The target was the Tubby C-terminal domain-containing protein from Bacillales.

Target sequence: MQKYTYSPPKVKASTKLVPVIDGQNRAVCSFKRVYNHFFERLADSLLGFDYVVQLDVLSSDGRLRFRGKKLPRWGRTQYEITDCSSNETYRITYKSWQAVAPEFRITSNSGEYSVKKEPMGWAAFYDQGVEAARWKMKTTEMFKTYLEIDDHCPIQEPAFFVCLFQCLFYIGK

Starting antibody Fv, numbered sequentially along each chain: VH: EVQLVESGGGLIQPGGSLRLSCAASGLTLSDYGMHWVRQAPGKGLEWVSVLRDGDKTYYADSVKGRFTISRNNSKNTLYLQMNSLRAEDTAIYYCARSDDQYIDSWGQGTLVTVSS VL: DIQMTQSPSSVSASVGDRVTITCRASQGIGIFLAWYQQKPGKAPQLLIYAASYLASGVPPRFSGSGSGTDFTLTITSLQPEDFASYYCQQAYYGSQITFGGGTKVEIK

Folding the sequences together gives this model.
């Protein structure tokens, strides 16, 4: 079990770069929310700060590693994560539409996965029905966020999970 | 607005003890990494100690075993208990807050002089 | 422990000059480096974080660059309020913070 923590900005629209810290108190990657131009930020503020969703996750050397974004569309919201090192894409769609306990399907060339969030509990990432990673934001600790990745998870990059969970459950919420 | 105000500095003999206080306003101490950083007269910054999330404490080797960092949440106050003081502990002591590994708020400092 | 070596130890400069300060880490720290400015008789203030990101309210004449072990702070047109001491700090280990030795920027 690999453990990571980070503290997202209190202001949801903040574009501050935030480091992700491992169990040895080392900074291992960083992420930030992105607005590509002024009208995106304005429109987002008028629509509750979850209309425009883009997140950039940088590797330790500052290179872009993952990009997550909400896809513009009619109907149910979808998200896409791009692995910027390989150009592999992950499409995230709702498996069930529940405001309190949403469930998502993640599809890519490397596999199919799912995510489910318990009300007031951990969000969990599943590979073949088996929990392989989990994420929780503690509002009582100023949104301190905890990420745990099982050693047998097929995806071991904390940057991927930060991109995924921040898009789905902090920015996109 | 975040404000950190140190107090408790003064003149003390070698081997003595002193407790520094840092009163915080505009923040809840338990939500941040809280540091003591010192600066000897005319010298650079030297990190002393941190109290991190989950009440984890870490110390510079130069003070380990002699200094203790702590807090009182009801008073929103950070402390540094300094025992077995030495001349080389003479410095301005800053209270500082870290957010995500970076110190983003500093107090104005309190002077500790350790002299015979 | 990560050692932070900062140079030069002092710089004499005039208003309008370009000033460059360097910081070297004893091991790779990625982009996890901060710069602090300390004016005479004052507490330090955060200037740059993550090697190149300006802290809130910092004027654009300040810039930072580097990753790994070698980092640079640049002031492109020195102003009177910029005469101060500057410190780098590794932000890679949050429980083993180390500062560079400092660079004093003085009026020529």
């Amino acid at each position: 079990m690999q453990k990571y923590t980070y503290s997202p900005p209190k202001v949801k629209a903040s574009t501050k770069l935030v480091p992700v810290i491992d169990g040895q108190n080392r900074a291992v990657c960083s992420f930030k929310r992105v607005y590509n131009h002024f009208f995106e930020r304005l429109a987002d503020s008028l629509l509750g700060f979850d209309y425009v969703v883009q997140l950039d996750v940088l590797s330790s050397d500052g290179r872009l590693r993952f990009r997550g974004k909400k896809l513009p569309r009619w109907g149910r919201t979808q998200y896409e994560i791009t692995d910027c090192s390989s150009n592999e894409t992950y499409r995230i769609t709702y498996k069930s539409w529940q405001a309190v306990a949403p469930e998502f399907r993640i599809t890519s060339n490397s596999g199919e996965y799912s995510v489910k969030k318990e009300p007031m509990g951990w969000a969990a990432f599943y590979d073949q029905g088996v929990e392989a990673a989990r994420w929780k934001m503690k509002t009582t600790e100023m949104f301190k966020t905890y990420l745990e990745i099982d050693d047998h998870c097929p995806i071991q990059e904390p940057a991927f999970f930060v991109c995924l969970f921040q898009c789905l459950f902090y920015i996109g919420k | 607005e975040v404000q950190l105000v140190e107090s408790g500095g003064g003149l003390i003999q070698p081997g003595g003890s002193l407790r520094l206080s840092c009163a915080a306003s505009g923040l809840t101490l338990s939500d941040y990494g809280m540091h003591w950083v010192r600066q000897a007269p005319g010298k650079g910054l030297e990190w002393v100690s941190v109290l991190r999330d989950g009440d984890k404490t870490y110390y510079a080797d130069s003070v380990k075993g002699r200094f203790t960092i702590s807090r009182n949440n009801s008073k929103n106050t950070l402390y540094l208990q300094m025992n077995s003081l030495r001349a080389e502990d003479t410095a301005i002591y800053y209270c500082a807050r870290s957010d995500d590994q970076y110190i983003d708020s500093w107090g104005q400092g309190t002077l500790v002089t350790v002299s015979s | 422990d990560i050692q932070m070596t900062q140079s030069p130890s002092s710089v004499s400069a005039s208003v309008g000059d370009r000033v460059t300060i360097t910081c070297r880490a004893s091991q790779g720290i990625g982009i996890f480096l901060a710069w602090y400015q300390q004016k005479p008789g004052k507490a330090p203030q955060l200037l740059i974080y993550a090697a190149s990101y300006l802290a809130s309210g910092v004027p654009p004449r300040f810039s930072g660059s580097g990753s790994g072990t070698d980092f640079t702070l640049t002031i492109t047109s020195l102003q009177p309020e910029d005469f101060a001491s500057y410190y780098c700090q590794q932000a890679y280990y949050g429980s083993q913070i180390t500062f560079g030795g400092g660079t004093k920027v003085e009026i020529k």

All structures and binding outcomes here were predicted, with no experimental measurements behind them.

## Trial 1: VH 31, VL 32 and 50

The starting design, the first working design, received VH Asp31→Ser, VL Phe32→Tyr and VL Ala50→Leu. The aspartate had rested on target Met142, the phenylalanine on target Pro19, Ala27, Cys29 and Ser60, and the alanine had grazed target Leu17.

Predicted binding was far worse, and the mutations were dropped. No reliable pose emerged. An added hydroxyl or a bulkier leucine may have crowded this largely nonpolar surface.

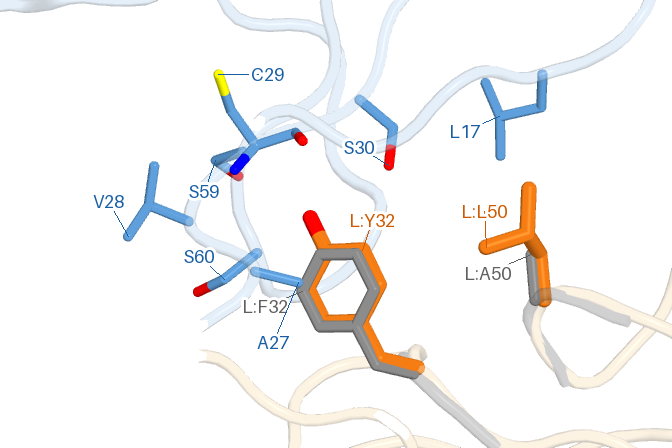
VL Phe32→Tyr and Ala50→Leu are overlaid on the earlier pose near target Leu17, Ala27 and Cys29, with old side chains gray, new ones orange and target residues blue. Dashes in these pictures mark polar contacts in a single prediction; a bond that most other predictions lack is treated as absent in the text.

## Trial 2: VL 32 and 92

VL Phe32→Pro and VL Tyr92→Val replaced two rings that met at target Ala27. The tyrosine had also lain against target Arg26 and formed a backbone-to-backbone hydrogen bond with Ala27.

This form performed far worse than the working design in prediction and was discarded. It could not be placed with confidence. Smaller side chains probably left the patch uncovered, and proline may have distorted CDR-L1.

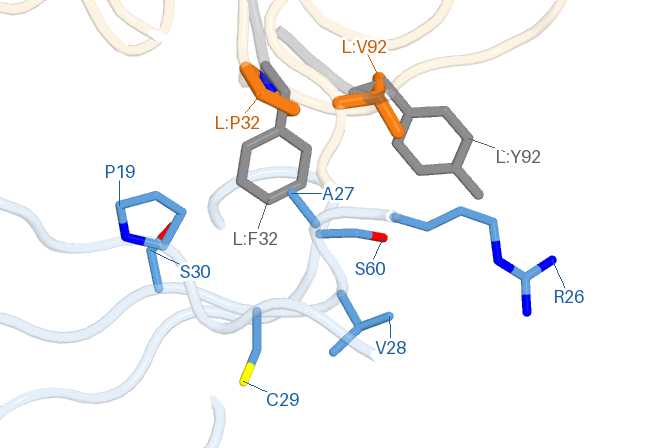
VL Phe32→Pro and Tyr92→Val are overlaid on the earlier pose near target Arg26, Ala27 and Cys29.

## Trial 3: VH 54 and VL 95

VH Gly54→Leu changed a CDR-H2 residue with no lasting target contact, and VL Ser95→Asp a CDR-L3 residue that had only brushed target Asn25.

After these mutations, the binder was predicted to bind more tightly, and both entered the working design. VL Asp95 packed against target Asn25, and framework residue VL Ser67 gained a hydrogen bond to the backbone of target Asp61. VH Leu54 made no steady contact. A better polar fit at Asn25 was plausible, though neither mutation was tested alone.

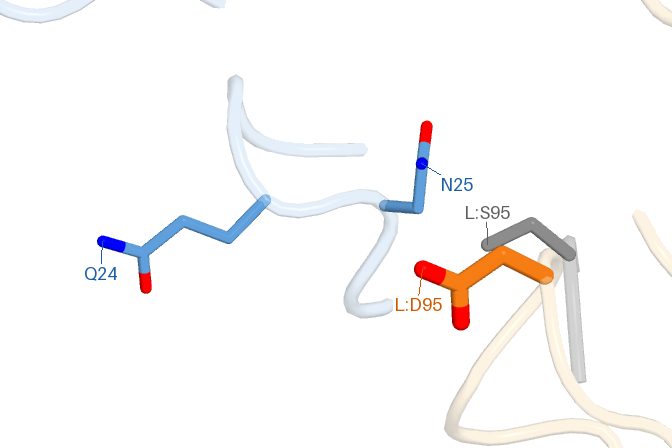
VL Ser95→Asp is shown beside target Gln24 and Asn25.

## Trial 4: VH 31 and 100, VL 93

VH Asp31→Glu, VH Asp100→Gln and VL Tyr93→Arg replaced residues that had touched target Met142, Pro19 and Arg26, respectively.

Modeling suggested that the binder gained affinity, and all three were carried forward. VH Gln100 lay against target Val18 and Pro19 and hydrogen-bonded to the Ser7 backbone. VH Glu31 stayed on target Met142, while VL Arg93 only skimmed target Gln24 to Arg26.

Elsewhere, VH Tyr32, Asp53 and Leu54 gained packing on target Lys10, Lys144 and Glu141, respectively, while VH Tyr102 left target Pro19 and VL Tyr49 loosened from target Leu17. A longer, neutral amide may have suited the nonpolar Val18 and Pro19 better than a carboxylate, but its contribution was not isolated.

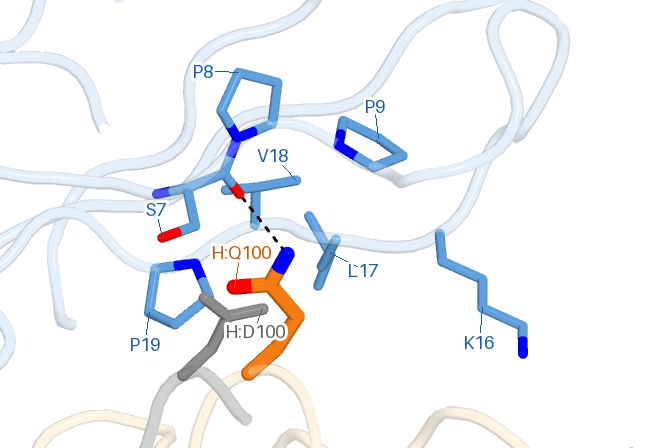
VH Asp100→Gln is shown with target Ser7, Val18 and Pro19.

## Trial 5: VH 29 and 101, VL 31

This trial combined VH Leu29→Val, VH Gln101→Leu and VL Ile31→Phe. VH Leu29 had made no steady contact, and VH Gln101 had touched target Ile21. VL Ile31 had lain against target Asp61 and Gly62, its backbone hydrogen-bonded to that of Ser60.

The variant's computed affinity was similar, so the working design stood. VH Leu101 added target Pro19, VL Phe31 added target Leu17, Ser30 and Leu58, and VL Arg93 engaged target Gln24 and Arg26. The loss of a salt bridge between VH Asp99 and target Lys10 may have offset the wider packing.

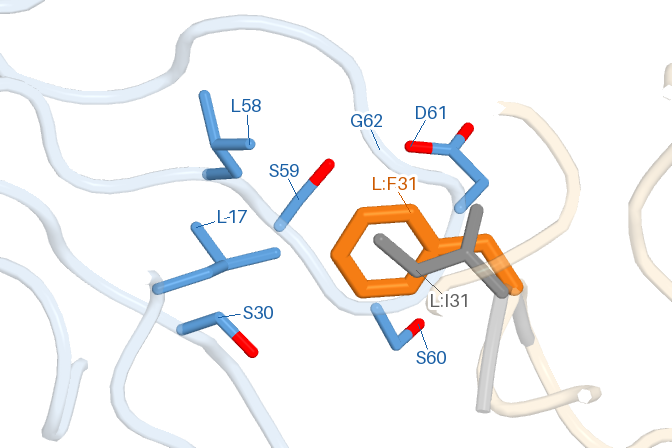
VL Ile31→Phe is shown with target Leu17, Ser30 and Leu58.

## Trial 6: VL 29 and 31

VL Ile29→Val, at a position without stable target contact, accompanied VL Ile31→Phe beside the target's Ser60–Gly62 loop.

Predicted binding was equivalent, and neither was kept. The ring again reached target Leu17, Ser30 and Leu58, and the bridge to target Lys10 again disappeared, consistent with the same trade-off.

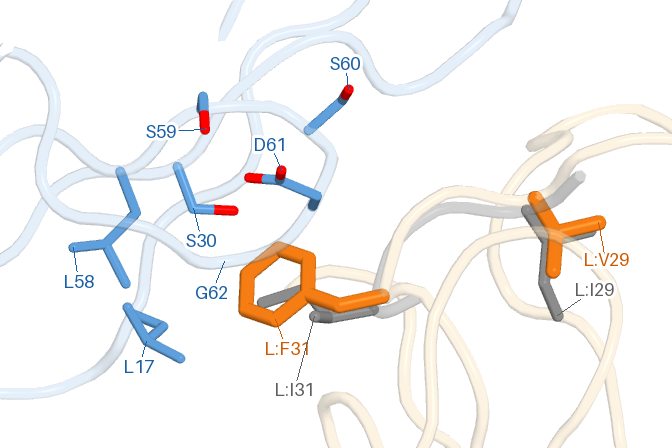
VL Ile31→Phe and Ile29→Val are shown with target Leu17, Leu58 and Ser60.

## Trial 7: VL 53, 92 and 95

The mutations were VL Tyr53→Leu, Tyr92→Phe and Asp95→Tyr. The first residue had rested on target Leu17, the second on target Arg26 and Ala27, and the third on target Asn25.

Against the target, this form was predicted to perform worse and was set aside. VL Leu53 hardly reached target Leu17, whereas VL Phe92 and Tyr95 kept their partners. VL Arg93 gained contacts, but the bridge to target Lys10 and the packing of VL Ser67 on target Asp61 were lost. Thinner packing or the removal of the VL Asp95 charge could have contributed.

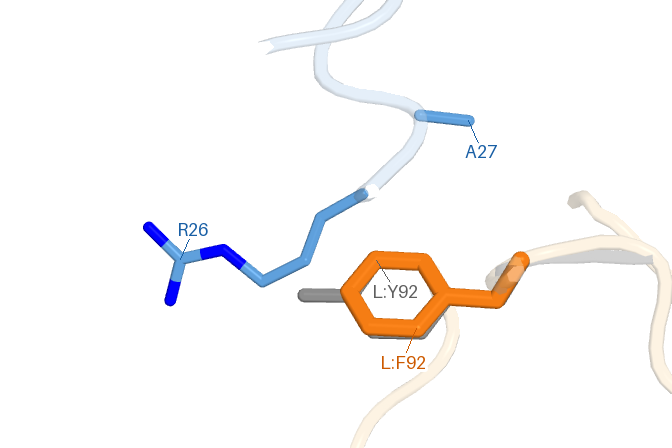
VL Tyr92→Phe is shown against target Arg26 and Ala27.

## Trial 8: VH 101 and VL 31

VH Gln101→Leu and VL Ile31→Phe were paired, replacing the residues on target Ile21 and the target's Ser60–Gly62 loop.

The binder was expected to bind as before, and the working design stayed. Both side chains spread as in trial 5, while target Lys10 lost its contacts with VH Tyr32 and Asp99. Added hydrophobic contact again seemed to be balanced by losses elsewhere.

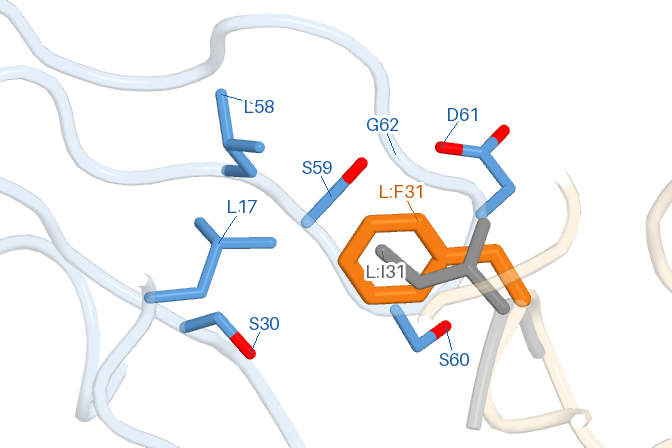
VL Ile31→Phe is shown near target Leu58, Ser60, Asp61 and Gly62.

## Trial 9: VL 32, 92 and 95

VL Phe32→Tyr, Tyr92→Glu and Asp95→His were made together. The phenylalanine had covered target Ala27, Cys29 and Ser60, and the other two had lined target Asn25 to Ala27.

Modeling suggested a large loss of affinity, with no dependable pose, and the variant was rejected. Glutamate might have paired with target Arg26, but it lacked a ring's flat packing surface. VL Phe32→Tyr, shared with trial 1, was also suspect.

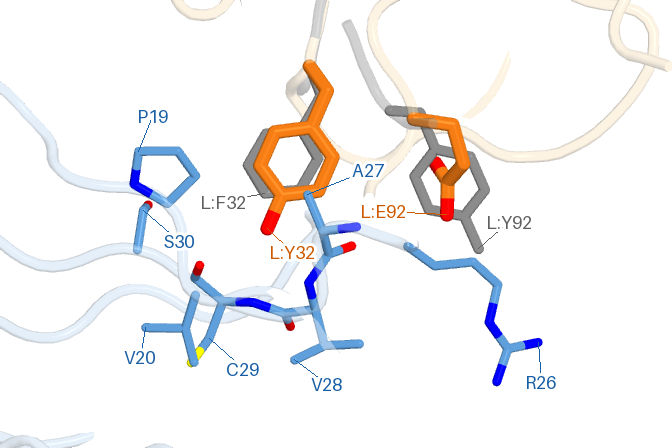
VL Phe32→Tyr and Tyr92→Glu are overlaid on the earlier pose near target Pro19, Arg26, Ala27 and Cys29.

## Trial 10: VH 53 and 101

VH Asp53→Glu lengthened the acid salt-bridged to target Lys144, and VH Gln101→Leu replaced the amide on target Ile21.

Predicted affinity was close to that of the working design, which was retained. VH Glu53 held no steady contact, VH Leu101 covered target Pro19 and Ile21, and the bridge to target Lys10 was lost. Either these salt bridges contributed little, as is common near solvent, or the new packing compensated.

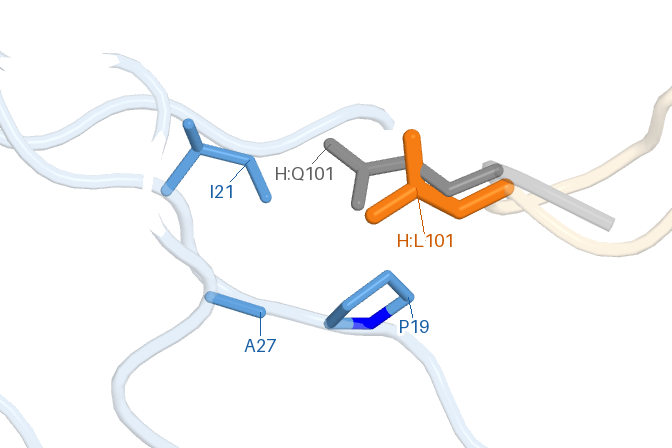
VH Gln101→Leu is shown with target Pro19, Ile21 and Ala27.

## Trial 11: VH 100 and VL 93

VH Gln100→Glu charged the residue that had met target Ser7, Val18 and Pro19. VL Arg93→Pro replaced one lightly touching target Gln24 to Arg26.

The predicted result was far worse, and the pair was dropped. No trustworthy pose was obtained. Glutamate's side chain could not donate a hydrogen bond as glutamine's could, and proline may have bent CDR-L3 between its backbone bonds to the target. Aspartate had been tolerated at VH 100, so charge alone was an incomplete explanation.

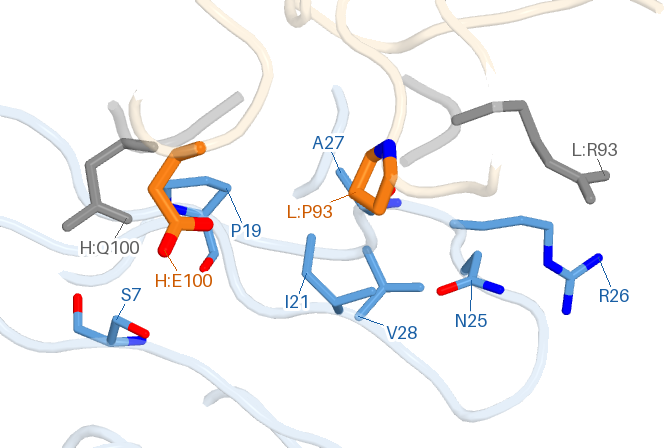
VH Gln100→Glu and VL Arg93→Pro are overlaid on the earlier pose near target Ser7, Pro19 and Arg26.

## Trial 12: VH 32, VL 32 and 92

VH Tyr32→Phe removed a hydroxyl from the ring on target Lys10. VL Phe32→Lys and Tyr92→His replaced the rings around target Ala27.

This form fared far worse in prediction and was not kept. Its placement was unresolved. A charged lysine against target Ala27 and Cys29 was a likely liability, although the other mutations could not be cleared.

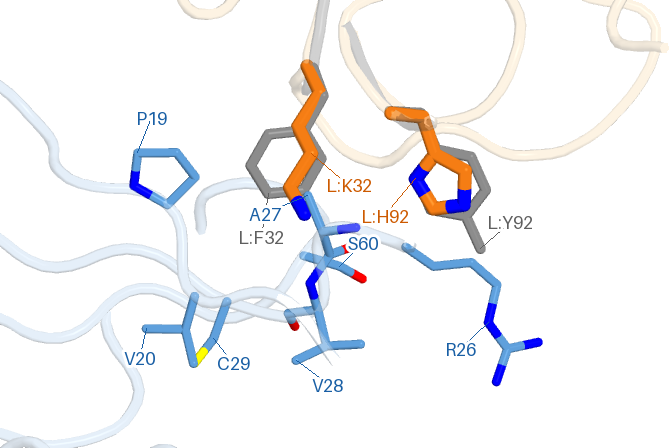
VL Phe32→Lys and Tyr92→His are overlaid on the earlier pose near target Arg26, Ala27 and Cys29.

## Trial 13: VL 49 and 53

VL Tyr49→Asp changed a framework residue that had grazed target Lys16 and Leu17, and VL Tyr53→Met a CDR-L2 residue resting on that leucine.

Afterward, binding was predicted to be much the same, and neither was adopted. Neither new residue held a target contact, while VL Phe32 added target Ser30. The two tyrosines therefore appeared peripheral.

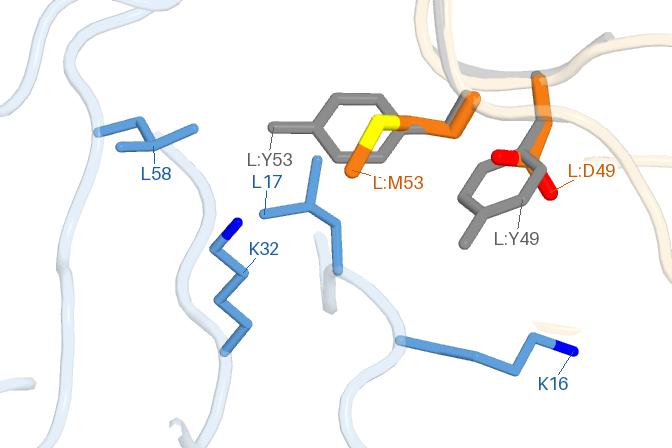
VL Tyr53→Met and Tyr49→Asp are shown with target Lys16 and Leu17.

## Trial 14: VH 58 and VL 92

VH Tyr58→Asp replaced a ring in faint contact with target Asn25, and VL Tyr92→Phe trimmed the one on target Arg26 and Ala27.

Modeling suggested that affinity was retained, and the working design was unchanged. VH Asp58 made no lasting contact, and VH Asp53 lost its packing on target Lys144. VL Phe92 preserved both packing and backbone bond, implying that the hydroxyl was dispensable and that the loss in trial 7 more likely involved the other mutations.

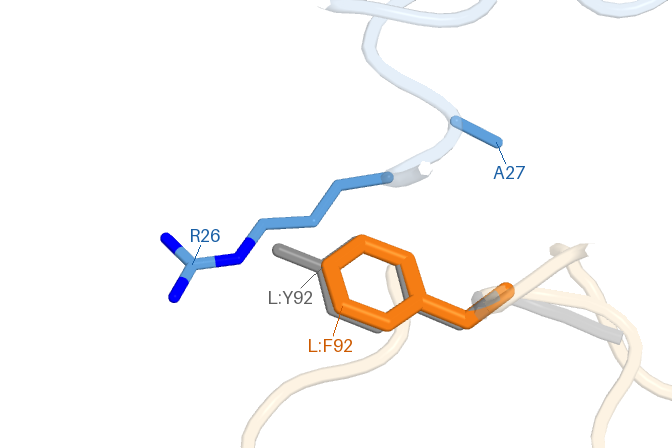
VL Tyr92→Phe is shown beside target Arg26 and Ala27.

## Trial 15: VH 32 and VL 31

VH Tyr32→Trp enlarged the ring on target Lys10, and VL Ile31→Tyr the side chain on target Asp61 and Gly62.

Computed affinity was far lower, and both were discarded. VH Trp32 still touched target Lys10, while VL Tyr31 kept the loop contacts, reached target Leu58 and hydrogen-bonded to target Ser30. The VH Asp99 bridge and VL Ser67 packing were lost, but the contacts did not explain so large a drop. Since phenylalanine had been tolerated at VL 31, burial of the hydroxyl or the tryptophan's bulk may have been costly.

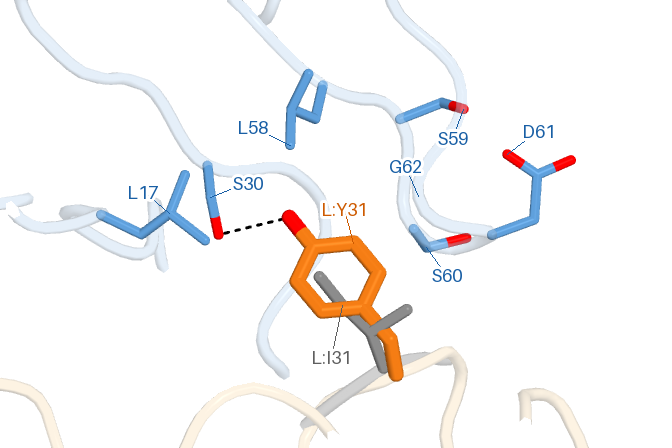
VL Ile31→Tyr is shown with target Ser30, Leu58 and Ser60.

## Trial 16: VL 32 and 92

VL Phe32→Trp and Tyr92→Trp enlarged the rings that together had covered target Arg26, Ala27, Cys29 and Ser60.

Predicted binding was worse, so the working design stood. VL Trp32 gained target Pro19 and Ser30 but lost Ser60. VL Trp92 kept its contacts and added a hydrogen bond to the target Ala27 backbone. One or both indoles may have fitted poorly despite the added contact.

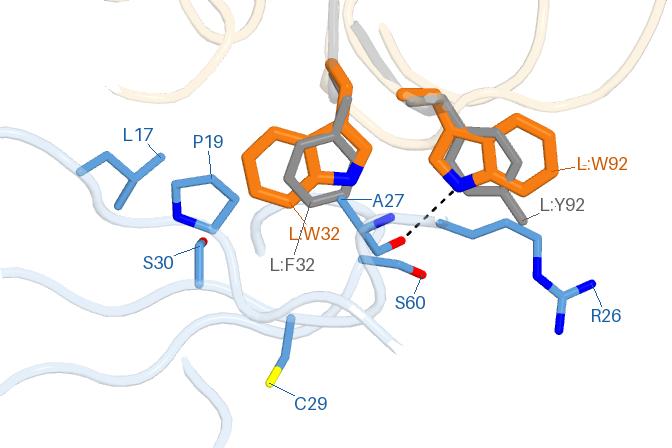
VL Phe32→Trp and Tyr92→Trp are shown with target Pro19, Arg26, Ala27 and Cys29.

## Trial 17: VL 92 and 94

VL Tyr92→Trp, on target Arg26 and Ala27, was paired with VL Gly94→Tyr, where the glycine backbone had hydrogen-bonded to that of target Asn25.

This form was predicted to perform on a par with the working design and was not adopted. VL Trp92 behaved as in trial 16. VL Tyr94 kept the backbone bond and packed against target Ile21 and Asn25, while the bridge to target Lys10 was lost. This tolerance pointed to VL Trp32 as the likelier problem in trial 16.

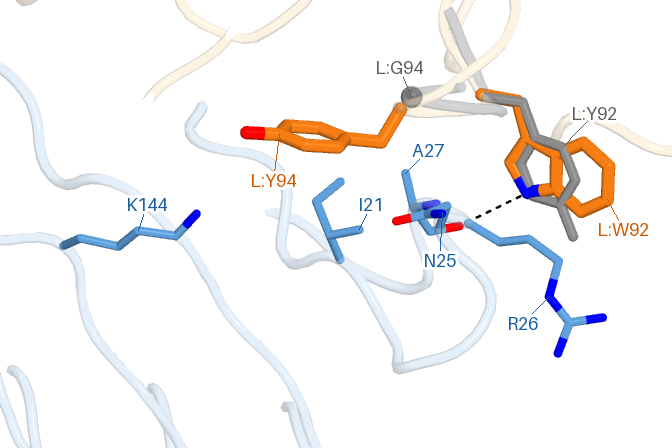
VL Tyr92→Trp and Gly94→Tyr are shown with target Ile21, Asn25, Arg26 and Ala27.

## The resulting design

The best design came from trial 4 and was predicted to bind far better than the start, with a confidently modeled interface. It carried VH Asp31→Glu, Gly54→Leu and Asp100→Gln, and VL Tyr93→Arg and Ser95→Asp.

Final sequence: VH: EVQLVESGGGLIQPGGSLRLSCAASGLTLSEYGMHWVRQAPGKGLEWVSVLRDLDKTYYADSVKGRFTISRNNSKNTLYLQMNSLRAEDTAIYYCARSDQQYIDSWGQGTLVTVSS VL: DIQMTQSPSSVSASVGDRVTITCRASQGIGIFLAWYQQKPGKAPQLLIYAASYLASGVPPRFSGSGSGTDFTLTITSLQPEDFASYYCQQAYRGDQITFGGGTKVEIK

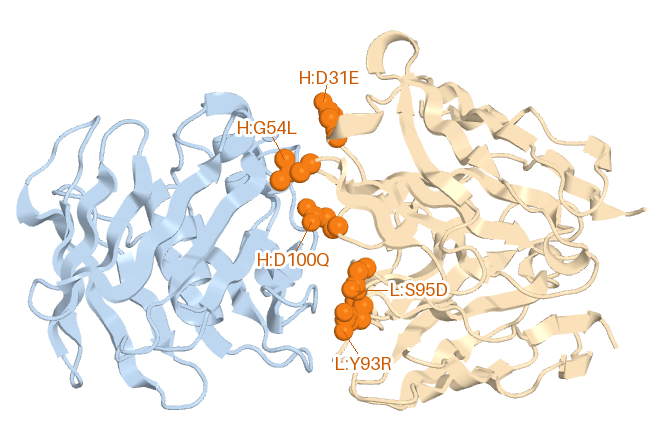
The final complex is shown with the target pale blue, the binder pale orange and side chains that differ from the start as orange spheres.

## What the predictions favored

The predictions favored phenylalanine at VL 32, on target Ala27, Cys29 and Ser60, beside tyrosine, phenylalanine or tryptophan at VL 92, on target Arg26 and Ala27. Every variant that replaced VL Phe32 fared worse, although none changed it alone. Backbone hydrogen bonds from VL 31, 92 and 94 to target Ser60, Ala27 and Asn25 persisted through the tolerated mutations.

Around that core, the favored set included glutamine at VH 100 on target Ser7, Val18 and Pro19, aspartate at VL 95 on target Asn25, and VH Glu31 and Leu54 on target Met142 and Glu141. VL 31 accepted isoleucine or phenylalanine, and VH 101 glutamine or leucine. VL 49, VL 53 and VH 58 appeared less demanding.

The predictions argued against small or charged residues at VL 32 and 92, against VH Glu100 with VL Pro93, and against VH Trp32 with VL Tyr31. Extra contact from larger side chains did not reliably raise predicted affinity.